# Editing an antibody Fv against a tail assembly chaperone

Our target was the tail assembly chaperone of Thomasclavelia spiroformis.

Target sequence: MELTINGKVYQFKASIAFMRLANNLVEEKVDNTNLAQKVGLRYLIAGLIDGDVEQLINALDFMNTGFDQRLTRKEIEDFIEDENVDVDGIFEMVLDFLSKANVSKRTYNVLMEQVNREKARRKAMMKA

Starting Fv: VH: EVQLQQSGPVLVKPGASVKISCKASGYDSTSLLFHWVRQSNGKSLEWIGRINTLLGKTSYKHNFKDKASLTVDKSSSTAYMELHSLTSEDSAVYYCARALYKYWGQGTTLTVSS VL: QAVVTQESALTTSPGETVTLTCRSSTGDVTGTNFANWVQEKPDHLFTGLIAGTINRLPGVPARFSGSLIGDKAALTITGAQTEDEAIYFCALFINKEMVFGGGTKLTVL

Backbone model:
């Protein structure tokens, strides 16, 4: 995946490094244990589905990791704050990309299944 | 296989309203936006607007803001466009598109005739 | 009102490289304009090729590439094929709206 920002082409990859950076943001305690589970990738993708701009910034920053042409978080923030930028189009592109990438597609599919179950539950309640 | 199935052709008189449907199949979980575009005979494509399937947020081209109303039925992956106060100048083929304009419906021909 | 301008027609031959351009009346085309390229084949068969200036959409042949060239968005077909004969539209995001160009009719002889 690539974006052109301020006339420069930046590359983005759903890498293992991306997955580790995302997972380092959030941990959840495993029930009835002292173990912590890194679940930040789940929260990042859930935030993208909800249109959370902070998670969009995190996704772009973490996916640009390891490329020679490096974006700063400030450059990403400025790009997204520009009212001439199609932010909803960028959300669509990022979600489409993560839905197909090996490191994120399972988490994406689990979340989308949860969204679809919630839709079905609400529809059934409306008939009741 | 991604498919966008639109409702059939419509013939109406000036001043009427119509509702065009676009049902998505084969990729419901991976696409966020329904885009709506029209093509008048001998003219370029005109963007009408788009709707977010999860949040229901809409964006319209300025000249369509009072002409079009976009809605979505989240449970059936069906988007709707209602067109108001139709004139003969609204006669066109209306398309829905998804996945960054990768996939397009077959088009719905609207004829507004007095 | 923003106007997006494309060449009305271009002619090429099989195996040649051809570049279609897309200009904005409001200024230079940049990454913020999120340029999209769409192909229309006979009988209103539309498919997207490029999104966000440079990103080739799934299933689009590798001979299609998007770029910024000077003050314009560009679609380059490297090694044109006879089946590439079509109308090509660009769309730019300008002032919170998508604006389509008039389309370029590409003839491959």
């Amino acid at each position: 995946m690539e974006l052109t920002i301020n006339g420069k082409v930046y590359q983005f990859k759903a890498s293992i490094a991306f997955m580790r950076l995302a997972n380092n943001l959030v941990e959840e305690k495993v029930d009835n244990t002292n173990l912590a589970q890194k679940v930040g990738l789940r929260y990042l993708i859930a935030g993208l589905i909800d249109g959370d701009v902070e998670q969009l910034i995190n996704a772009l920053d973490f996916m640009n990791t390891g490329f020679d042409q490096r974006l700063t978080r400030k450059e990403i923030e400025d790009f997204i704050e520009d009212e001439n930028v199609d932010v909803d189009g960028i959300f669509e592109m990022v979600l489409d990309f993560l839905s197909k990438a090996n490191v994120s597609k399972r988490t994406y599919n689990v979340l989308m299944e949860q969204v679809n179950r919630e839709k079905a539950r609400r529809k059934a309640m409306m008939k009741a | 296989e991604v498919q966008l199935q639109q409702s059939g052709p419509v013939l109406v008189k000036p001043g009427a309203s119509v509702k065009i449907s676009c049902k998505a199949s084969g990729y419901d979980s991976t696409s966020l936006l329904f885009h709506w575009v029209r093509q008048s005979n001998g003219k370029s494509l005109e963007w009408i607007g788009r709707i977010n399937t999860l949040l229901g947020k809409t964006s319209y081209k300025h000249n369509f803001k009072d002409k079009a109303s976009l809605t979505v039925d989240k449970s059936s992956s069906t988007a709707y466009m209602e067109l108001h106060s139709l004139t003969s100048e609204d006669s066109a083929v209306y398309y829905c598109a998804r996945a960054l304009y990768k996939y397009w419906g077959q088009g719905t021909t609207l004829t507004v005739s007095s | 009102q923003a106007v997006v301008t494309q060449e009305s027609a271009l002619t090429t031959s099989p195996g040649e490289t051809v570049t279609l351009t897309c200009r904005s009346s409001t200024g230079d085309v940049t990454g913020t304009n999120f340029a999209n390229w769409v192909q229309e084949k006979p009988d209103h068969l539309f498919t997207g090729l490029i999104a966000g200036t440079i990103n080739r959409l799934p299933g689009v042949p590798a001979r299609f590439s998007g770029s910024l060239i000077g003050d314009k968005a560009a679609l380059t077909i490297t090694g044109a094929q006879t089946e590439d004969e079509a109308i090509y539209f660009c769309a730019l995001f300008i002032n919170k709206e998508m604006v389509f160009g008039g389309g370029t009719k590409l003839t491959v002889l």

Every structure and binding outcome here was predicted by a computer model, and none was measured.

## L:I54F

Let's begin with L:I54F, which left the modelled interaction about as strong as before. (H: and L: mark the antibody's heavy and light chains, each numbered sequentially, and unprefixed residues are the target's.) In CDR-L2, isoleucine had rested against the target's E2 and V9. Phenylalanine kept only E2, while elsewhere H:A99 gained a backbone hydrogen bond to E92 and L:K96 settled against E83. The exchange brought no net benefit, so the starting design remained the current lead.

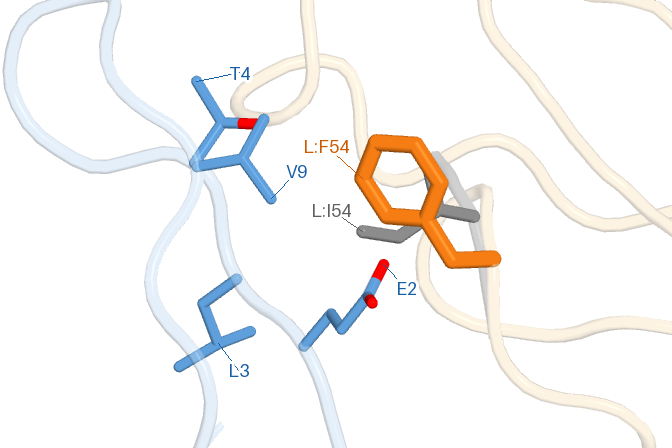
L:I54F beside the target's E2, L3, T4 and V9, with the old side chain in gray, the new one in orange and target residues in blue. The close-ups each come from a single predicted structure, whose polar contacts are dashed; the text counts only contacts that most of the models share.

## H:A99L

With H:A99L, predicted binding hardly moved. This CDR-H3 alanine had only grazed the target's E92, and the longer leucine reached D96. A greasy side chain probably gained little from meeting a carboxylate, and the edit was dropped.

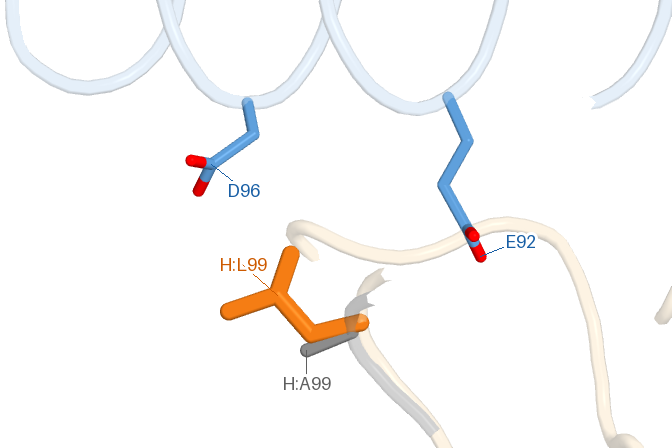
H:A99L with the target's E92 and D96.

## H:H35S

The H:H35S mutant also matched the current lead in computed strength. Histidine in CDR-H1 had brushed E92, whereas serine made no lasting contact. Nearby, H:S31 and the backbone of H:L32 picked up hydrogen bonds to that same glutamate, perhaps making up for any loss. Histidine stayed.

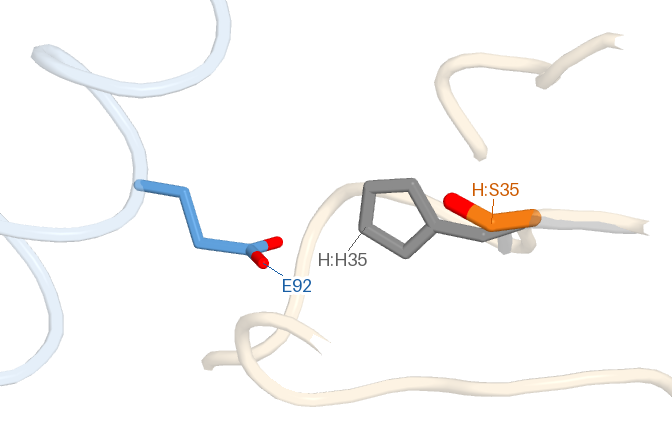
H:H35S next to the target's E92.

## H:T53P

H:T53P made the modelled interaction much stronger, and this mutant became the current lead. Notice how little the residue itself did: threonine in CDR-H2 had no steady partner, and proline only skimmed the target's K119.

The larger changes lay elsewhere. H:Y27 and H:S31 gained hydrogen bonds to S99 and Y108, respectively, and H:L32 met D96. Meanwhile H:L33 let go of D88, L:F34 let go of G89, and H:L100 lost its backbone hydrogen bond to E92. Proline restricts the backbone, so it may have favored a loop shape that seated the antibody differently.

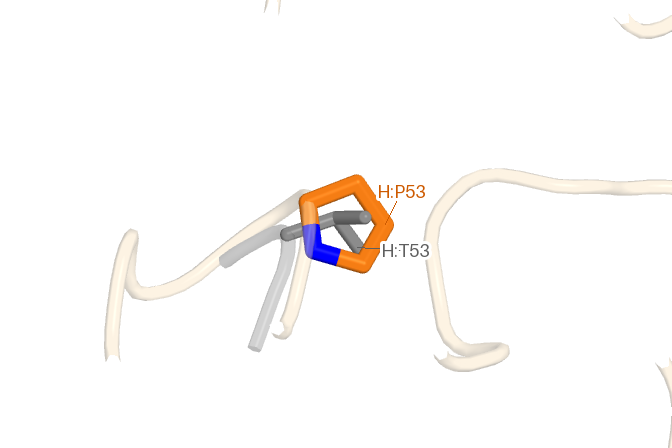
H:T53P, with no target residue close enough to be drawn.

## L:F93K

Predicted binding became far weaker with L:F93K. The CDR-L3 phenylalanine had lain across the target's loop residues N84, V85 and D86. With lysine, the model could not place the antibody reliably, leaving us no new contacts to interpret. A flexible, charged chain was presumably a poor substitute for the flat ring, and the edit was discarded.

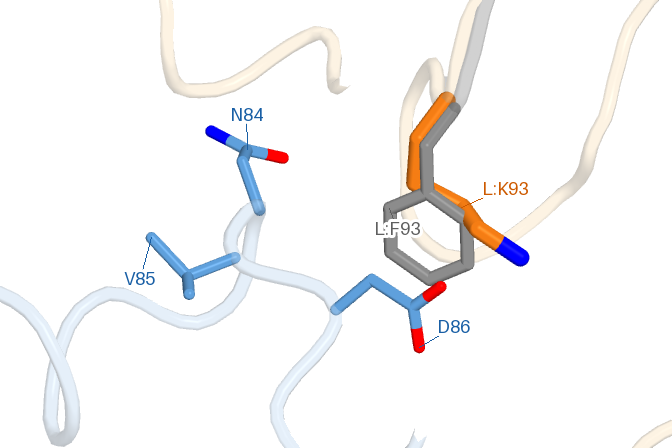
L:F93K with the target's N84, V85 and D86.

## H:Y101F

H:Y101F made no appreciable difference to the modelled interaction. Neither ring held a steady contact with the target from this CDR-H3 position. Elsewhere, a hydrogen bond between H:H35 and E92 disappeared at no evident cost. The current lead kept its tyrosine.

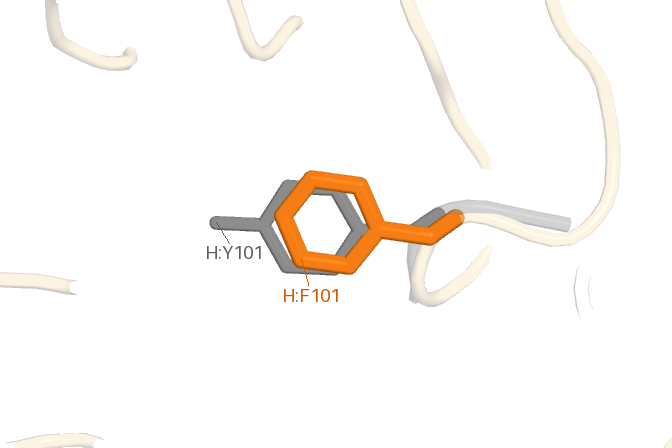
H:Y101F, with no target residue within drawing range.

## L:F93E

For L:F93E, the computed interaction weakened sharply. The ring's contacts with N84, V85 and D86 gave way to a complex too uncertain to read. Repulsion from the acidic D86 is tempting as an explanation, but remember that lysine had also done badly. Loss of the aromatic surface seemed the likelier common cause, and phenylalanine was retained.

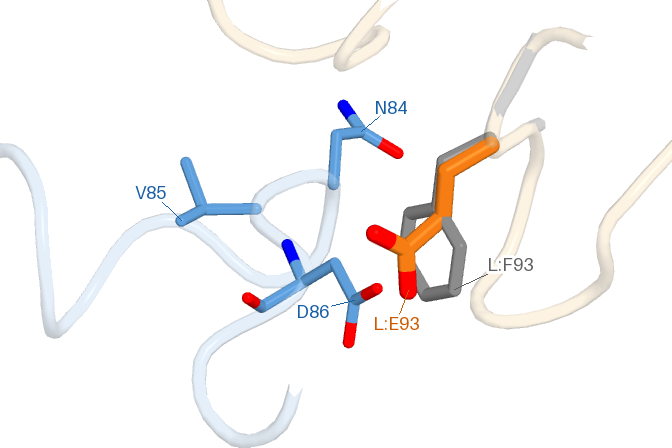
L:F93E laid onto the earlier design's pose, beside the target's N84, V85 and D86.

## L:K96N

L:K96N weakened the modelled interaction and was set aside. In the current lead, this CDR-L3 lysine made only glancing contact with E83, and asparagine did the same, so the contacts did not explain the drop. Lysine had formed a salt bridge with E83 in the starting design, however, which suggested that its positive charge mattered.

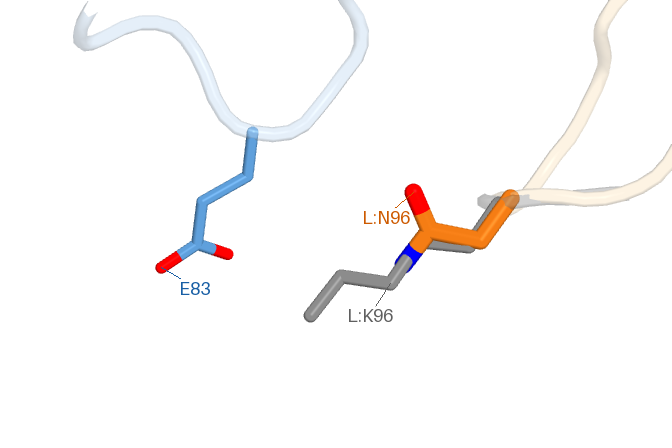
L:K96N near the target's E83.

## H:T30N

Predicted strength held level with H:T30N. Threonine in CDR-H1 had lightly touched the target's M112 and N116, and asparagine just reached M112. Swapping polar residues at such a loose contact apparently mattered little, and the edit was not carried forward.

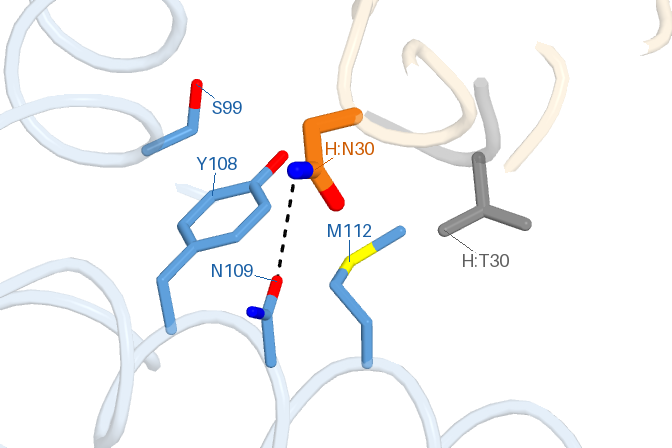
H:T30N, with the old binder laid onto the new pose, near the target's S99, Y108, N109 and M112.

## L:T32G

The modelled interaction got stronger with L:T32G, which joined H:T53P in the current lead. Threonine in CDR-L1 had leaned on V85, whereas glycine formed a backbone-to-backbone hydrogen bond with D86. Nearby L:F34 gained contacts with D86, G89 and I90, although H:Y27 lost its bond to S99.

Why would removing a side chain help? Glycine's small size and backbone freedom probably let this loop settle closer to the target.

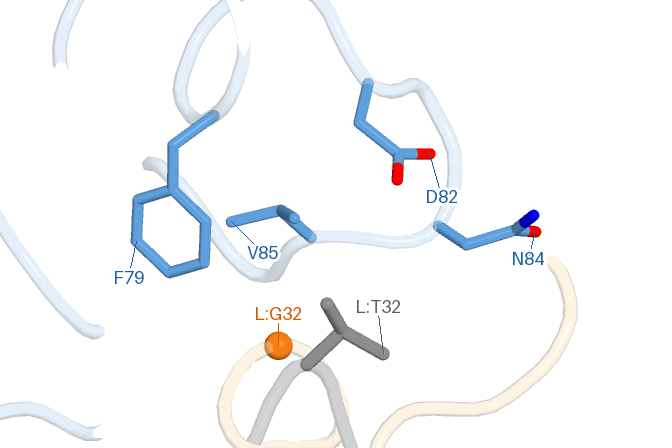
L:T32G with the target's F79, D82, N84 and V85.

## H:L33W

H:L33W left computed binding essentially unchanged. Leucine in CDR-H1 had sat against E92 and hydrogen-bonded to it through the backbone. Tryptophan preserved both interactions and also reached D88. The backbone bond, available to either residue, may have mattered more than bulk. Leucine remained in place.

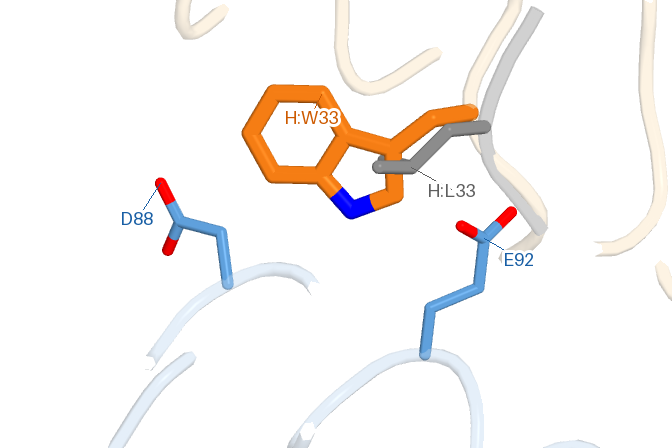
H:L33W beside the target's D88 and E92.

## L:F93I

A much weaker modelled interaction followed L:F93I, and the mutant was rejected. Where phenylalanine had covered N84, V85 and D86, isoleucine held only D86. L:G32 lost its backbone bond to D86, L:F34 lost contact with that residue, and L:I54 left V9, while L:K96 gained contact with E83. Taken with lysine and glutamate, this suggested that the site depended on the ring's broad shape, and that hydrophobicity alone was not enough.

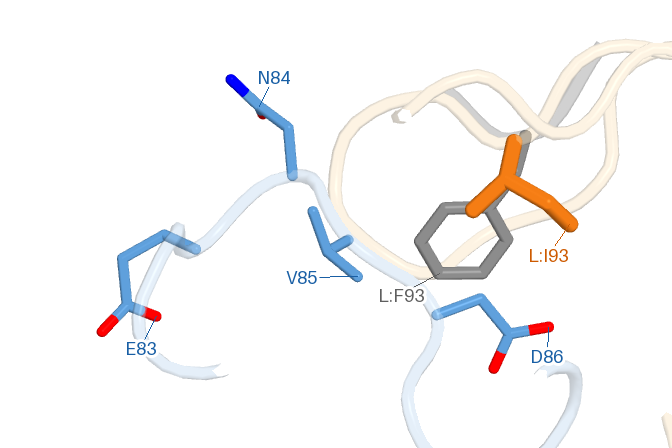
L:F93I with the target's E83, N84, V85 and D86.

## L:I54S

L:I54S strengthened the predicted interaction and was added to the current lead. Isoleucine's contacts with E2 and V9 were replaced by a hydrogen bond from serine to E2, on a strand of the target. Recall that phenylalanine here had been neutral. A small hydroxyl group probably suited the glutamate better than either nonpolar side chain.

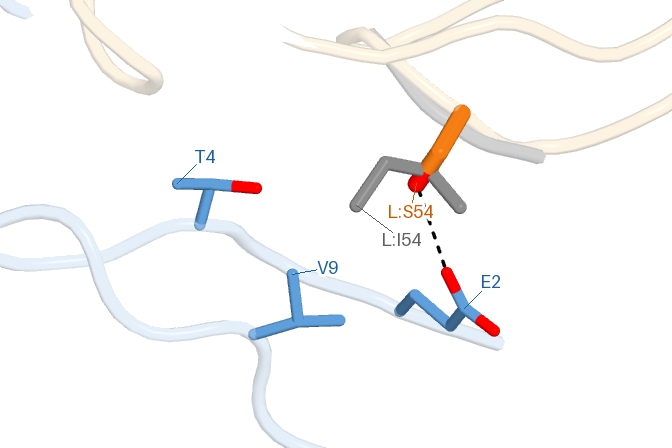
L:I54S alongside the target's E2, T4 and V9.

## L:N55R

With L:N55R, the modelled interaction got weaker. This CDR-L2 asparagine had hydrogen-bonded to the backbone of E2 while nestling against E2 and M93. Arginine kept only M93. You might expect a positive charge to help near a glutamate, but the short amide's fit to the backbone apparently counted for more. Asparagine was kept.

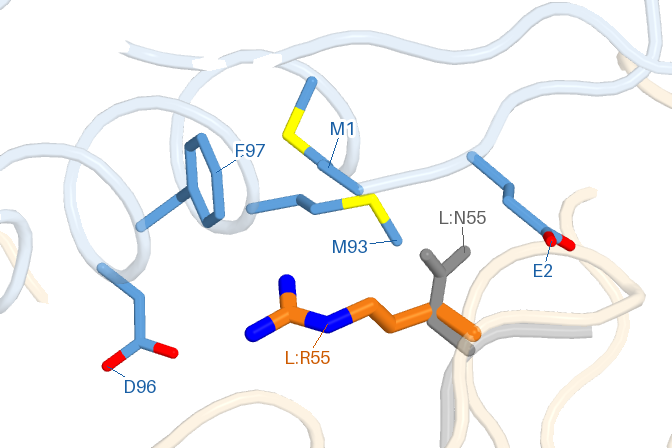
L:N55R among the target's M1, E2, M93, D96 and F97.

## L:G31D

L:G31D greatly weakened computed binding. Glycine in CDR-L1 had scarcely met T4 and F79. Aspartate pressed against T4, I5 and F79 and hydrogen-bonded to the backbones of I5 and N6. Elsewhere, though, L:N55 no longer rested against E2, and H:S75 lost a hydrogen bond to K123.

So more local contacts accompanied a worse prediction, possibly because crowding a charge against nonpolar residues was costly and shifted the antibody. The current lead kept glycine.

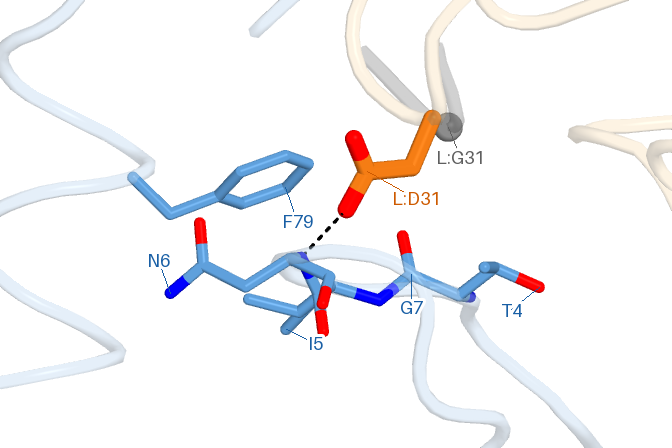
L:G31D with the target's T4, I5, N6, G7 and F79.

## H:K57N

The H:K57N mutant was on a par with the current lead in predicted strength. Lysine in CDR-H2 had formed a salt bridge with D88, and asparagine found no stable partner. A close approach between the positive charges of H:K74 and the target's K119 also vanished, which may have offset the loss. The edit was not adopted.

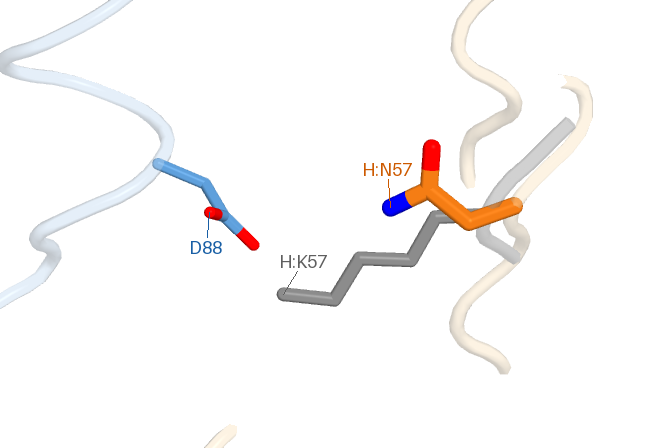
H:K57N beside the target's D88.

## H:T30S

H:T30S neither strengthened nor weakened the modelled interaction appreciably. In this lead, threonine had brushed Y108, and serine made similarly faint contact with Y108, M112 and N116. As with asparagine earlier, the position seemed tolerant of small polar residues, and threonine stayed.

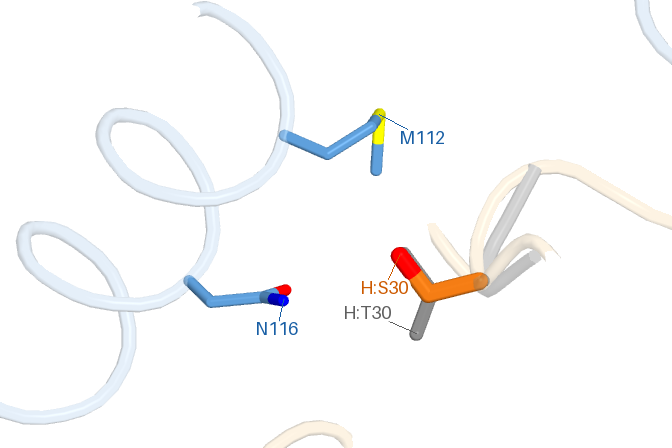
H:T30S near the target's M112 and N116.

## H:T53P, L:T32G and L:I54S together

That brings us to the best design, which carried these three edits. Its modelled interaction was far stronger than the starting design's, and its interface was predicted with confidence.

Final Fv: VH: EVQLQQSGPVLVKPGASVKISCKASGYDSTSLLFHWVRQSNGKSLEWIGRINPLLGKTSYKHNFKDKASLTVDKSSSTAYMELHSLTSEDSAVYYCARALYKYWGQGTTLTVSS VL: QAVVTQESALTTSPGETVTLTCRSSTGDVTGGNFANWVQEKPDHLFTGLIAGTSNRLPGVPARFSGSLIGDKAALTITGAQTEDEAIYFCALFINKEMVFGGGTKLTVL

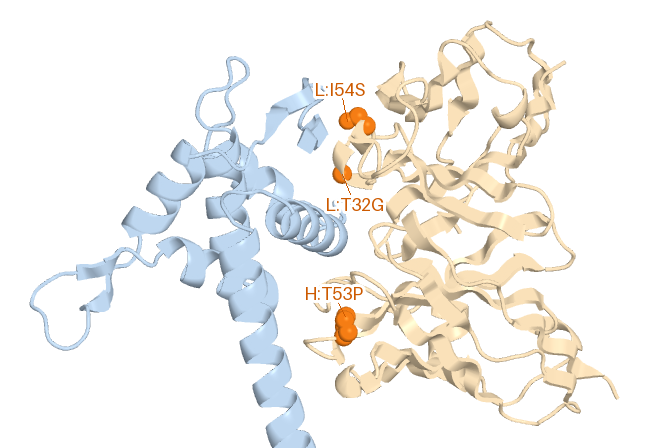
The whole final complex, with the target in pale blue, the binder in pale orange and the edits H:T53P, L:T32G and L:I54S as orange spheres.

So what did this target want from a binder? At its loop from E83 to D86, the predictions favored the aromatic ring of L:F93, a glycine, L:G32, for backbone pairing with D86, and the positive charge of L:K96 near E83. Another ring, L:F34, spanned D86 and the adjoining helix, while H:R50 formed salt bridges with D86 and D88, though neither was edited.

At the target's E2, the predictions preferred short polar side chains that could hydrogen-bond, namely L:S54 and L:N55. In the heavy chain they favored H:P53, probably for loop shape. H:L33, H:H35 and H:L100 surrounded E92, and extra bulk at H:L33 or H:A99 brought no gain.

As for what to avoid, the predictions argued against charged residues or isoleucine in place of L:F93, aspartate at L:G31, arginine at L:N55 and asparagine at L:K96. Above all, they favored a close fit over added bulk: two of the three retained edits made a side chain smaller.